Mutating a nanobody against a bacterial AMP-binding enzyme domain

An isoleucine on a loop of the target, a bacterial AMP-binding enzyme C-terminal domain-containing protein, marks the site where the starting nanobody's CDR1 and CDR2 meet. All structures and outcomes here come from prediction, and real binding may differ.

Target sequence: MKRNCMITSEEWLEHPGSVGRSVPPFTAKILDEAGQPVPANTEGQLYFEDATGRGVVYHNDPEKSAAAHIAPGVFTLGEIAYMDEDGYVYITDRFSDMIVSGGVNIYPAEAEQVLIDHPDILDVACIGIPHPEMGEELKAMVILKDNREDAEAAAIIAFCRSKLSHYKCPRTVDFVDDLGRNTMGKINKRKLRAPFWEGHTD

Starting nanobody: EVQLQASGGGLVQAGGSLRLSCAASRSLSRFLIMGWYRQAPGKQRELVASISSFGLIYYPDSVKGRFAISRDNAENTVYLQMNSLKPEDTAVYYCNTFRGVDDIFWGQGTQVTVSS

Co-folded model of the target and the binder:
């Protein structure tokens, strides 16, 4: 599979956390839920357009190769991202980790980016858990900073609601010791949410 | 893990119409791309229609203007309306869903036969 984006070590120092800029013949696009380009620094669905029309090809699997495309050469890997003014791409969520509450799509990173600024929070991951009427609700899994044992879920939720629309904020908060970050700093959210989904259709 | 049930195939005279249905075991909002493909004997499976989560629709030239893909979120079903059918449209038709490189699901096929 060809590289869709590239970043040098020097670029990464100036753009930490980026996967780089798209490399010809690929063009990265960040699209909203209506399929329209979003402004710089706005999250959306990451798509690639390959000018050659080949797109992504899986060895000896033409059916898998076709399934990733919405048109010849236009494909996605199932990622949510934003692009800065210089064209650097930052992957923030996986599409499969999107929370659907009452038919409304919620991307975990929106709440996470607000909550990480809370003075008592060391680390946070937002996940979707079952809700009998809404399908899912947003739960924040929070690691507290040392000496913050008296932090309350209600105060954390209120902090989020002061900065973000209420439907995008957690309905519940669990305090945990570990989020299961790997050596790359990534969380396997499927694993994190799995205990809440036992006995449910995800 | 996702189950897709394709139906609506059959025998139809040239110039006729059929409507295929693909019922999903999960909400359609969970998928980035849903597609209809066909495979005639001795040929590679080919895309005939796709619809993205945001409603972007694609048709290859061979079916453009004759086929229409749509979805019904309340019924978790994607449809393929096939009009002005030709004998060369004869194939087994398959639907699929995509939500990531390791989350691609295919339904069983439904036979469409167009008599001349």
């Amino acid at each position: 599979m060809k590289r869709n984006c590239m970043i040098t070590s020097e670029e990464w120092l100036e753009h930490p956390g980026s996967v780089g800029r798209s490399v010809p013949p690929f063009t990265a696009k960040i699209l909203d839920e209506a399929g329209q380009p979003v402004p710089a620094n706005t999250e959306g669905q990451l798509y690639f357009e390959d000018a050659t029309g080949r797109g992504v090809v899986y060895h000896n699997d033409p059916e898998k190769s076709a399934a990733a495309h919405i048109a010849p050469g236009v494909f996605t890997l199932g990622e949510i991202a934003y692009m800065d003014e210089d064209g650097y791409v930052y992957i923030t969520d996986r599409f499969s980790d999107m929370i659907v509450s009452g038919g409304v799509n919620i991307y975990p990173a929106e709440a996470e980016q607000v909550l990480i600024d809370h003075p008592d929070i060391l680390d946070v991951a937002c996940i979707g858990i079952p809700h009998p009427e809404m399908g899912e609700e947003l739960k924040a899994m929070v690691i507290l900073k040392d000496n913050r044992e008296d932090a309350e879920a209600a105060a954390i939720i209120a902090f989020c609601r002061s900065k973000l629309s209420h439907y995008k904020c957690p309905r519940t908060v669990d305090f945990v010791d570990d989020l299961g970050r790997n050596t790359m700093g990534k969380i396997n959210k499927r694993k994190l949410r799995a205990p809440f989904w036992e006995g449910h259709t995800d | 893990e996702v189950q897709l049930q394709a139906s609506g195939g059959g025998l139809v005279q040239a110039g006729g119409s059929l409507r295929l249905s693909c019922a999903a075991s999960r909400s359609l909002s969970r998928f980035l791309i849903m597609g209809w493909y066909r495979q005639a004997p001795g040929k590679q499976r080919e895309l005939v229609a796709s619809i993205s989560s945001f409603g972007l629709i694609y048709y290859p030239d061979s079916v453009k203007g004759r086929f229409a893909i749509s979805r019904d979120n309340a019924e978790n079903t994607v449809y393929l309306q096939m009009n002005s059918l030709k004998p060369e449209d004869t194939a087994v038709y398959y639907c699929n869903t995509f939500r990531g490189v390791d989350d691609i699901f295919w339904g069983q096929g439904t036979q469409v036969t167009v008599s001349s």

Residues are numbered sequentially along each chain, without an antibody numbering scheme. Every mutation is in the nanobody, and each variant is compared with the baseline, the best design so far.

1. S52K in CDR2 with R99K in CDR3 ranks far lower. In the baseline, S52 rests on target I70, while R99 lies against target F95 near the like-charged R190. The variant cannot be placed reliably on the target, so there are no new contacts to interpret, and either lysine could be responsible.

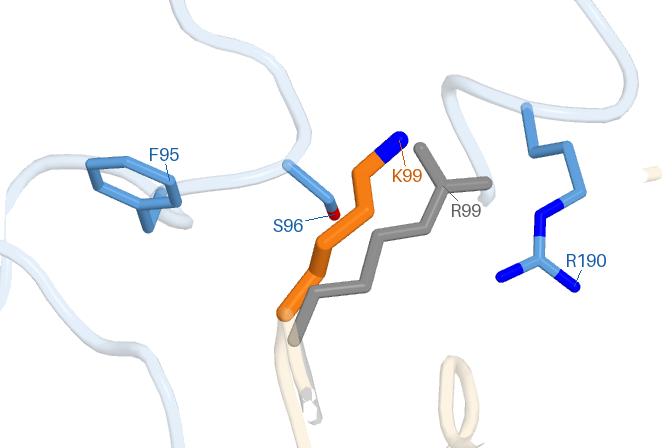
R99K near target F95, S96 and R190, with the old side chain gray, the new one orange and target residues blue. The close-ups each come from a single predicted structure, whose polar contacts are dashed; only those that persist from model to model count as bonds in the text.

2. L56Y in CDR2 with G100K in CDR3 ranks lower. The tyrosine keeps leucine's contact with target I70 and reaches L31 and G35, but nanobody F54 loses target L31 and A34. The lysine brings positive charge near target R190, where glycine only grazed target L77. Displacement of F54 and charge repulsion are both plausible costs.

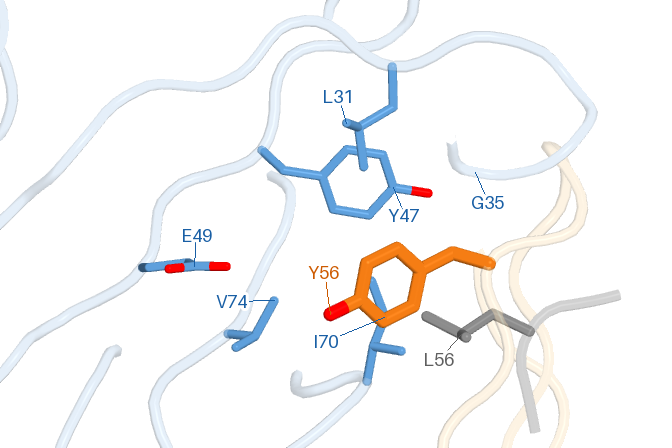
L56Y with target L31, G35, Y47 and I70.

3. S52A ranks higher and becomes the baseline. Both side chains sit against target I70. Alanine stays small and drops the hydroxyl, which probably suits this hydrophobic neighbor better.

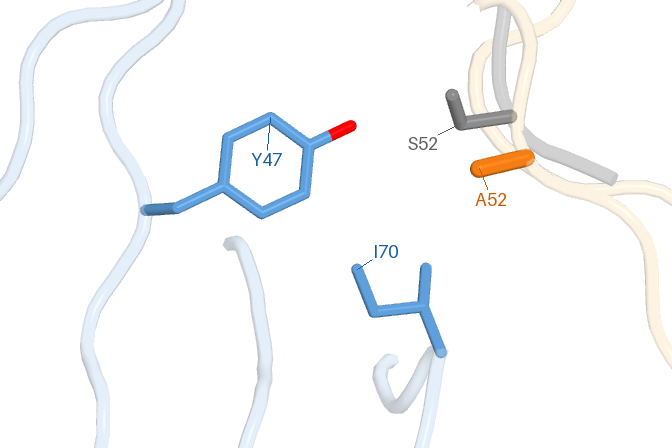
S52A beside target Y47 and I70.

4. With L32P in CDR1, the design ranks much lower. Leucine spans target Q45, G78 and F95, whereas proline reaches only F95. The shorter side chain seems to leave this patch underfilled, and its ring may also constrain the loop.

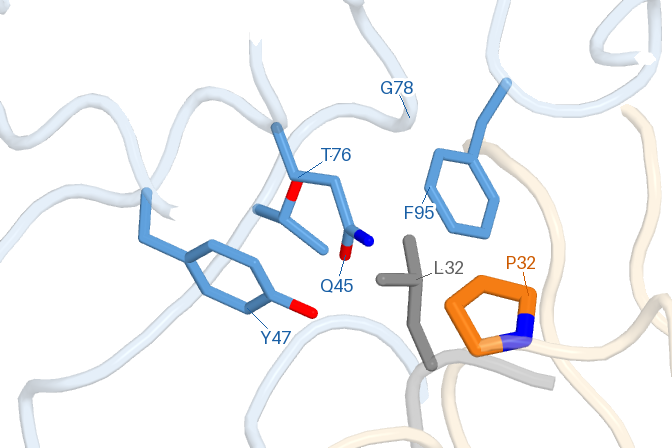
L32P among target Q45, G78 and F95.

5. R26N and F31M, both in CDR1, leave the ranking about level, and the baseline stays. Asparagine gives up arginine's salt bridge to target D202, and methionine merely brushes target F95, as phenylalanine did. That salt bridge, at the very end of the target chain, appears dispensable.

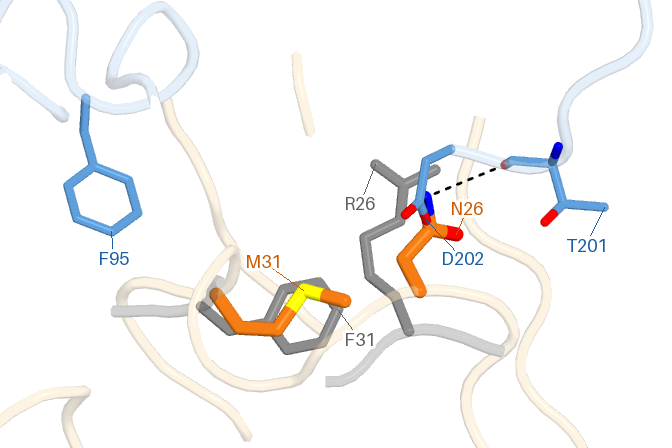
R26N and F31M with target F95, T201 and D202.

6. F98L in CDR3 ranks lower. The phenylalanine ring covers target A67, A68 and T76, but leucine retains only A67. Hydrophobic character alone seems insufficient here without the ring's breadth.

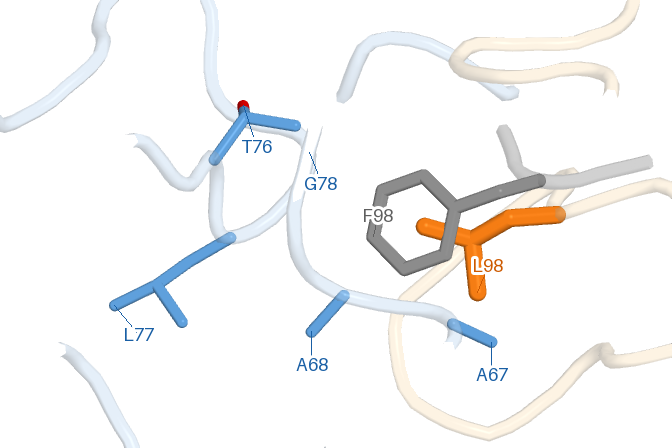
F98L against target A67, A68 and T76.

7. Combining L32E with Y58F in CDR2 gives a variant that ranks far lower. Glutamate hydrogen-bonds to target T76 and still meets G78 and F95, but loses Q45. Phenylalanine keeps tyrosine's contacts with target A71 and P72. Burying a charge where leucine sat is the likelier cost, though the pair does not isolate it.

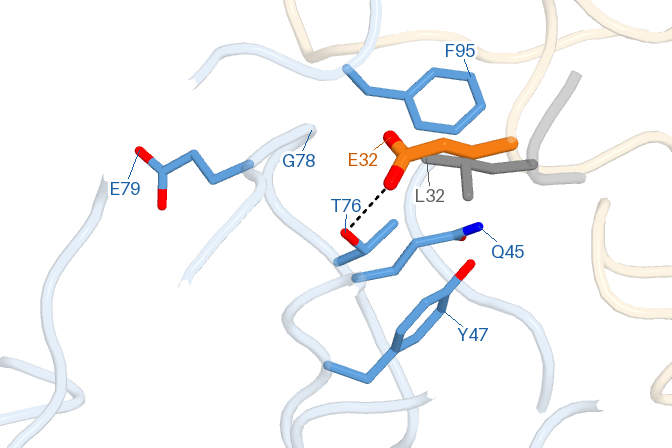
L32E among target Q45, T76, G78 and F95.

8. S53N with Y58N, both in CDR2, ranks higher, and both mutations are carried forward. N53 hydrogen-bonds to target Q45, which serine hardly reached. N58 lies on target I70 and A71, where tyrosine lay on A71 and P72. Elsewhere, nanobody F54 gains target I70, and framework Y37 gains a hydrogen bond to the backbone of target A67. The fit looks closer, but neither mutation can be credited alone.

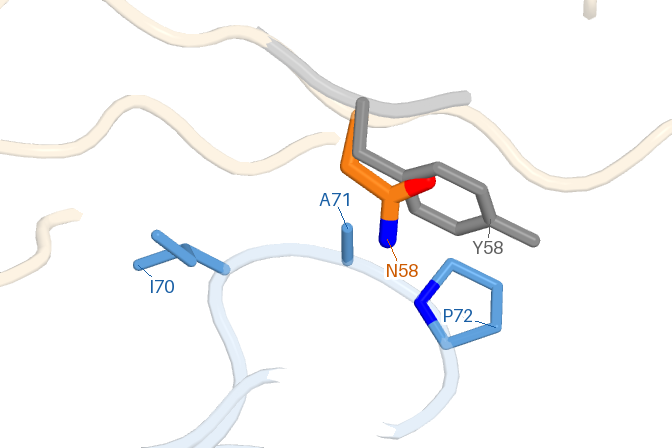
Y58N beside target I70, A71 and P72.

9. F54D in CDR2 ranks lower. Phenylalanine contacts target L31, A34, G35, Y47 and I70, while aspartate keeps just A34 and G35. A short, charged side chain is presumably a poor replacement for a ring on this largely nonpolar surface.

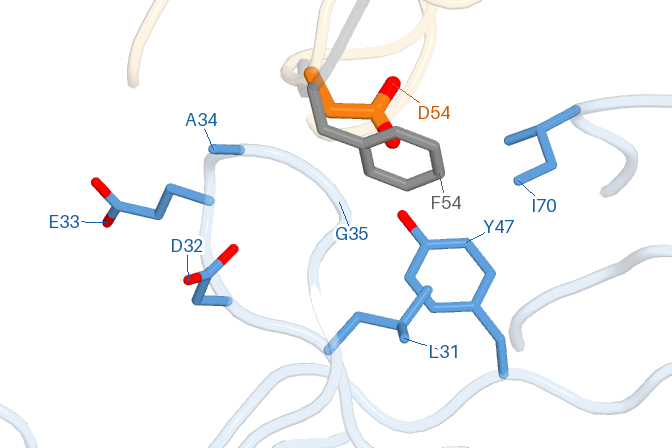
F54D with target L31, A34, G35, Y47 and I70.

10. I33N in CDR1 makes little difference to the ranking and is not kept. Isoleucine nestles against target A68, H69 and I70. Asparagine holds on to I70 and hydrogen-bonds to the backbone of A67 and H69. At a similar size, polar bonds apparently make up for lost packing.

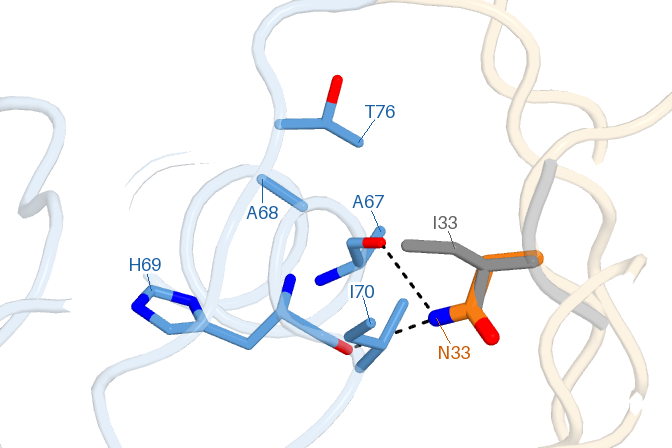
I33N along target A67, A68, H69 and I70.

11. A52L ranks far lower. Alanine fits against target I70, but with leucine the prediction finds no dependable arrangement of the complex. There is probably too little room for a larger side chain, which could also explain the result with lysine in variant 1.

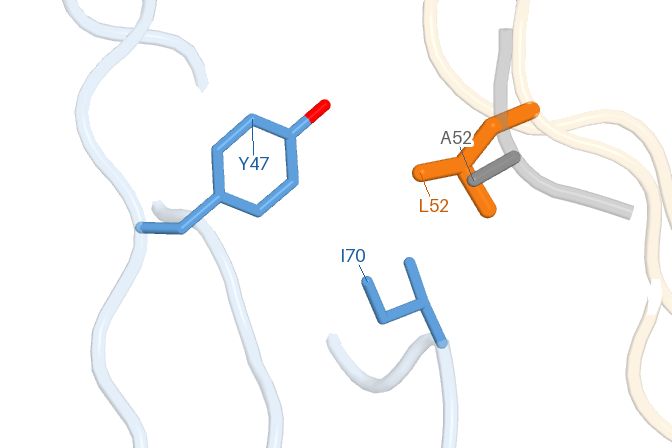
A52L beside target Y47 and I70.

12. The I33Y variant also ranks much lower. Tyrosine touches target A67 and I70 and hydrogen-bonds to the A67 backbone, but loses isoleucine's contacts with A68 and H69. Nanobody Y37 loses its own bond to target A67, and nanobody A52 leaves target I70. Since asparagine is tolerated here, bulk is the likely problem.

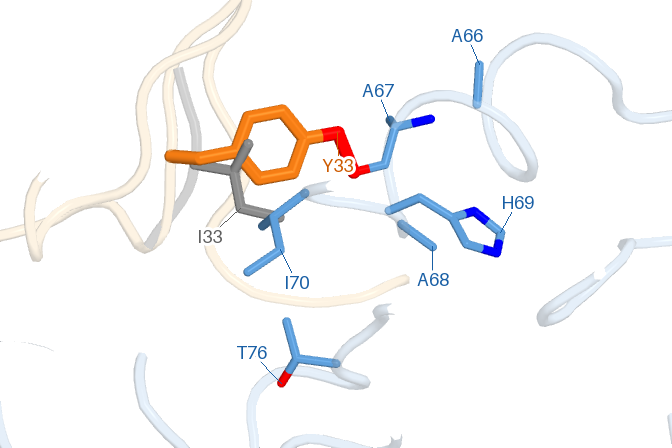
I33Y along target A67, A68, H69 and I70.

13. N96A in CDR3 ranks lower. Asparagine only skims target A67, and alanine makes no consistent contact, so direct contacts explain little. The hydrogen bond from nanobody Y37 to target A67 disappears, suggesting that N96 helps position its neighbors.

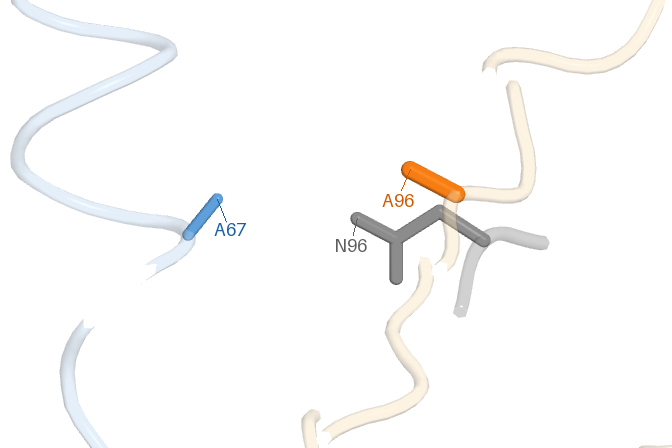
N96A near target A67.

14. R99G ranks higher and gives the new baseline. Arginine lies on target F95 and S96 but, in the current baseline, also sits near the positive target R193. Glycine only grazes target G78, F95 and S96, and nanobody V101 and I104 each lose some packing. Relief of repulsion, or a freer CDR3 backbone, may outweigh those losses.

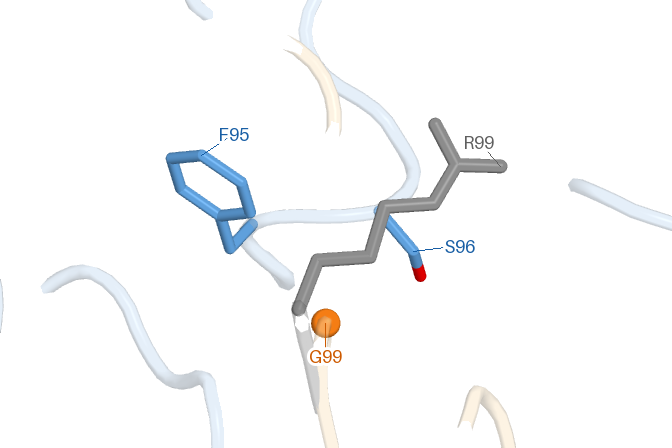
R99G beside target F95 and S96.

15. With N53R the ranking is essentially unchanged, so asparagine stays. In this baseline, N53 makes only glancing contact with target Q45, Y47 and F95. Arginine forms a salt bridge with target E33 and leans on F95. These additions bring no clear gain, perhaps because ordering a long, flexible side chain has its own cost.

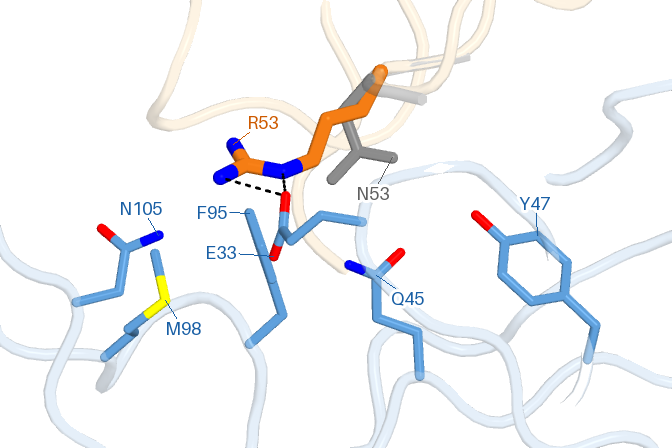
N53R with target E33, Q45, Y47 and F95.

16. S50Y in CDR2 ranks lower. Serine scarcely meets target H69 and I70, whereas tyrosine presses on both, and nanobody N58 and V101 gain hydrogen bonds to the target backbone. The added contacts do not explain the decline, though crowding is possible.

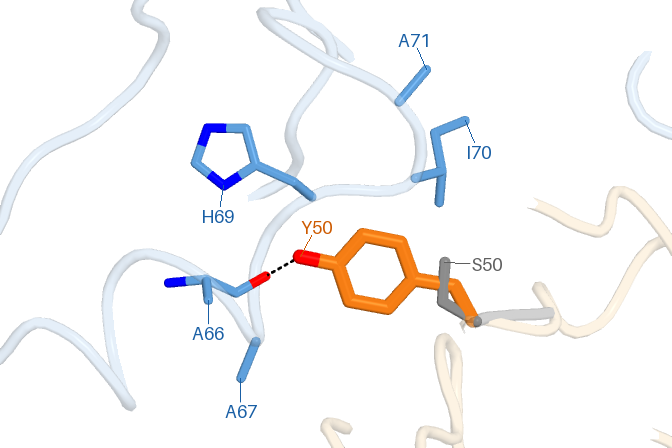
S50Y beside target H69 and I70.

17. F98T ranks far lower. Phenylalanine now covers target A67, A68, T76 and L77, and threonine makes only faint contact with A67. A new hydrogen bond from nanobody D103 to target S96 does not compensate. Together with F98L, this suggests that the cost grows as the side chain fills less of this space.

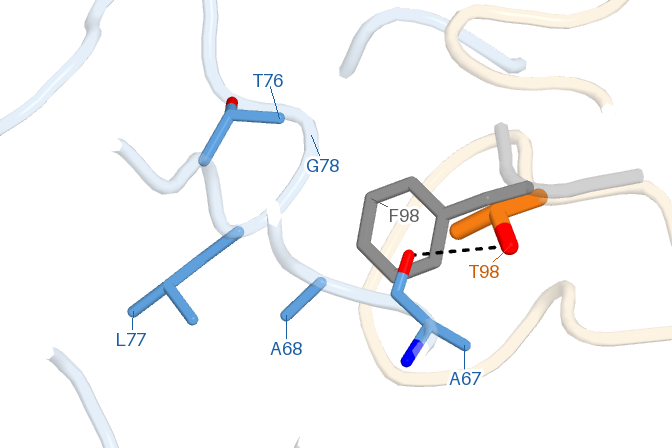
F98T with target A67, A68, T76 and L77.

The best design overall is variant 14, which carries S52A, S53N, Y58N and R99G. It ranks far higher than the starting nanobody, and its interface is predicted with confidence.

Final nanobody: EVQLQASGGGLVQAGGSLRLSCAASRSLSRFLIMGWYRQAPGKQRELVASIANFGLINYPDSVKGRFAISRDNAENTVYLQMNSLKPEDTAVYYCNTFGGVDDIFWGQGTQVTVSS

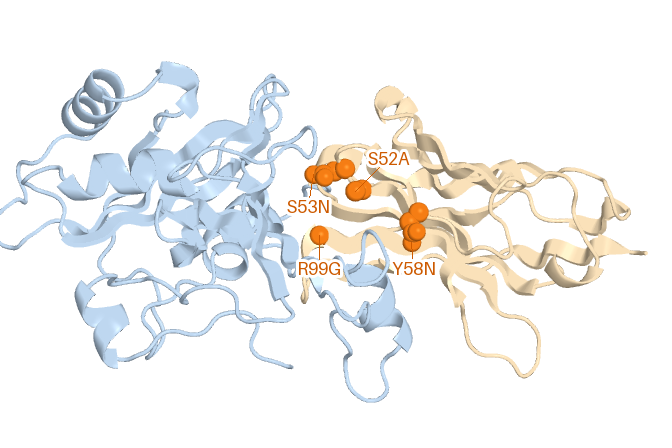
The final complex, with the target pale blue, the nanobody pale orange and the side chains that differ from the start as orange spheres.

Against this target, the predictions favor well-fitted hydrophobic side chains at the center of the interface. Nanobody F98 supplies an aromatic ring over target A67, A68, T76 and L77, and F54 supplies another across target L31, Y47 and I70. Leucine suits nanobody position 32, against target Q45, G78 and F95. Around target I70, size appears decisive: the predictions prefer alanine at nanobody position 52, serine over tyrosine at 50, and a medium-sized residue, isoleucine or asparagine, at 33. They also favor keeping nanobody N96, placing glycine at 99, and pairing asparagines at 53 and 58.

The final model also has salt bridges from nanobody R30, R45, D102 and D103 to target E136, E63, R94 and R190, respectively, although no variant tests them directly. The predictions argue against shrinking the rings at nanobody positions 54 and 98, putting proline at 32, or adding bulk at 33, 50 and 52. More tentatively, they disfavor a buried charge at 32 and positive CDR3 residues near target R190 and R193.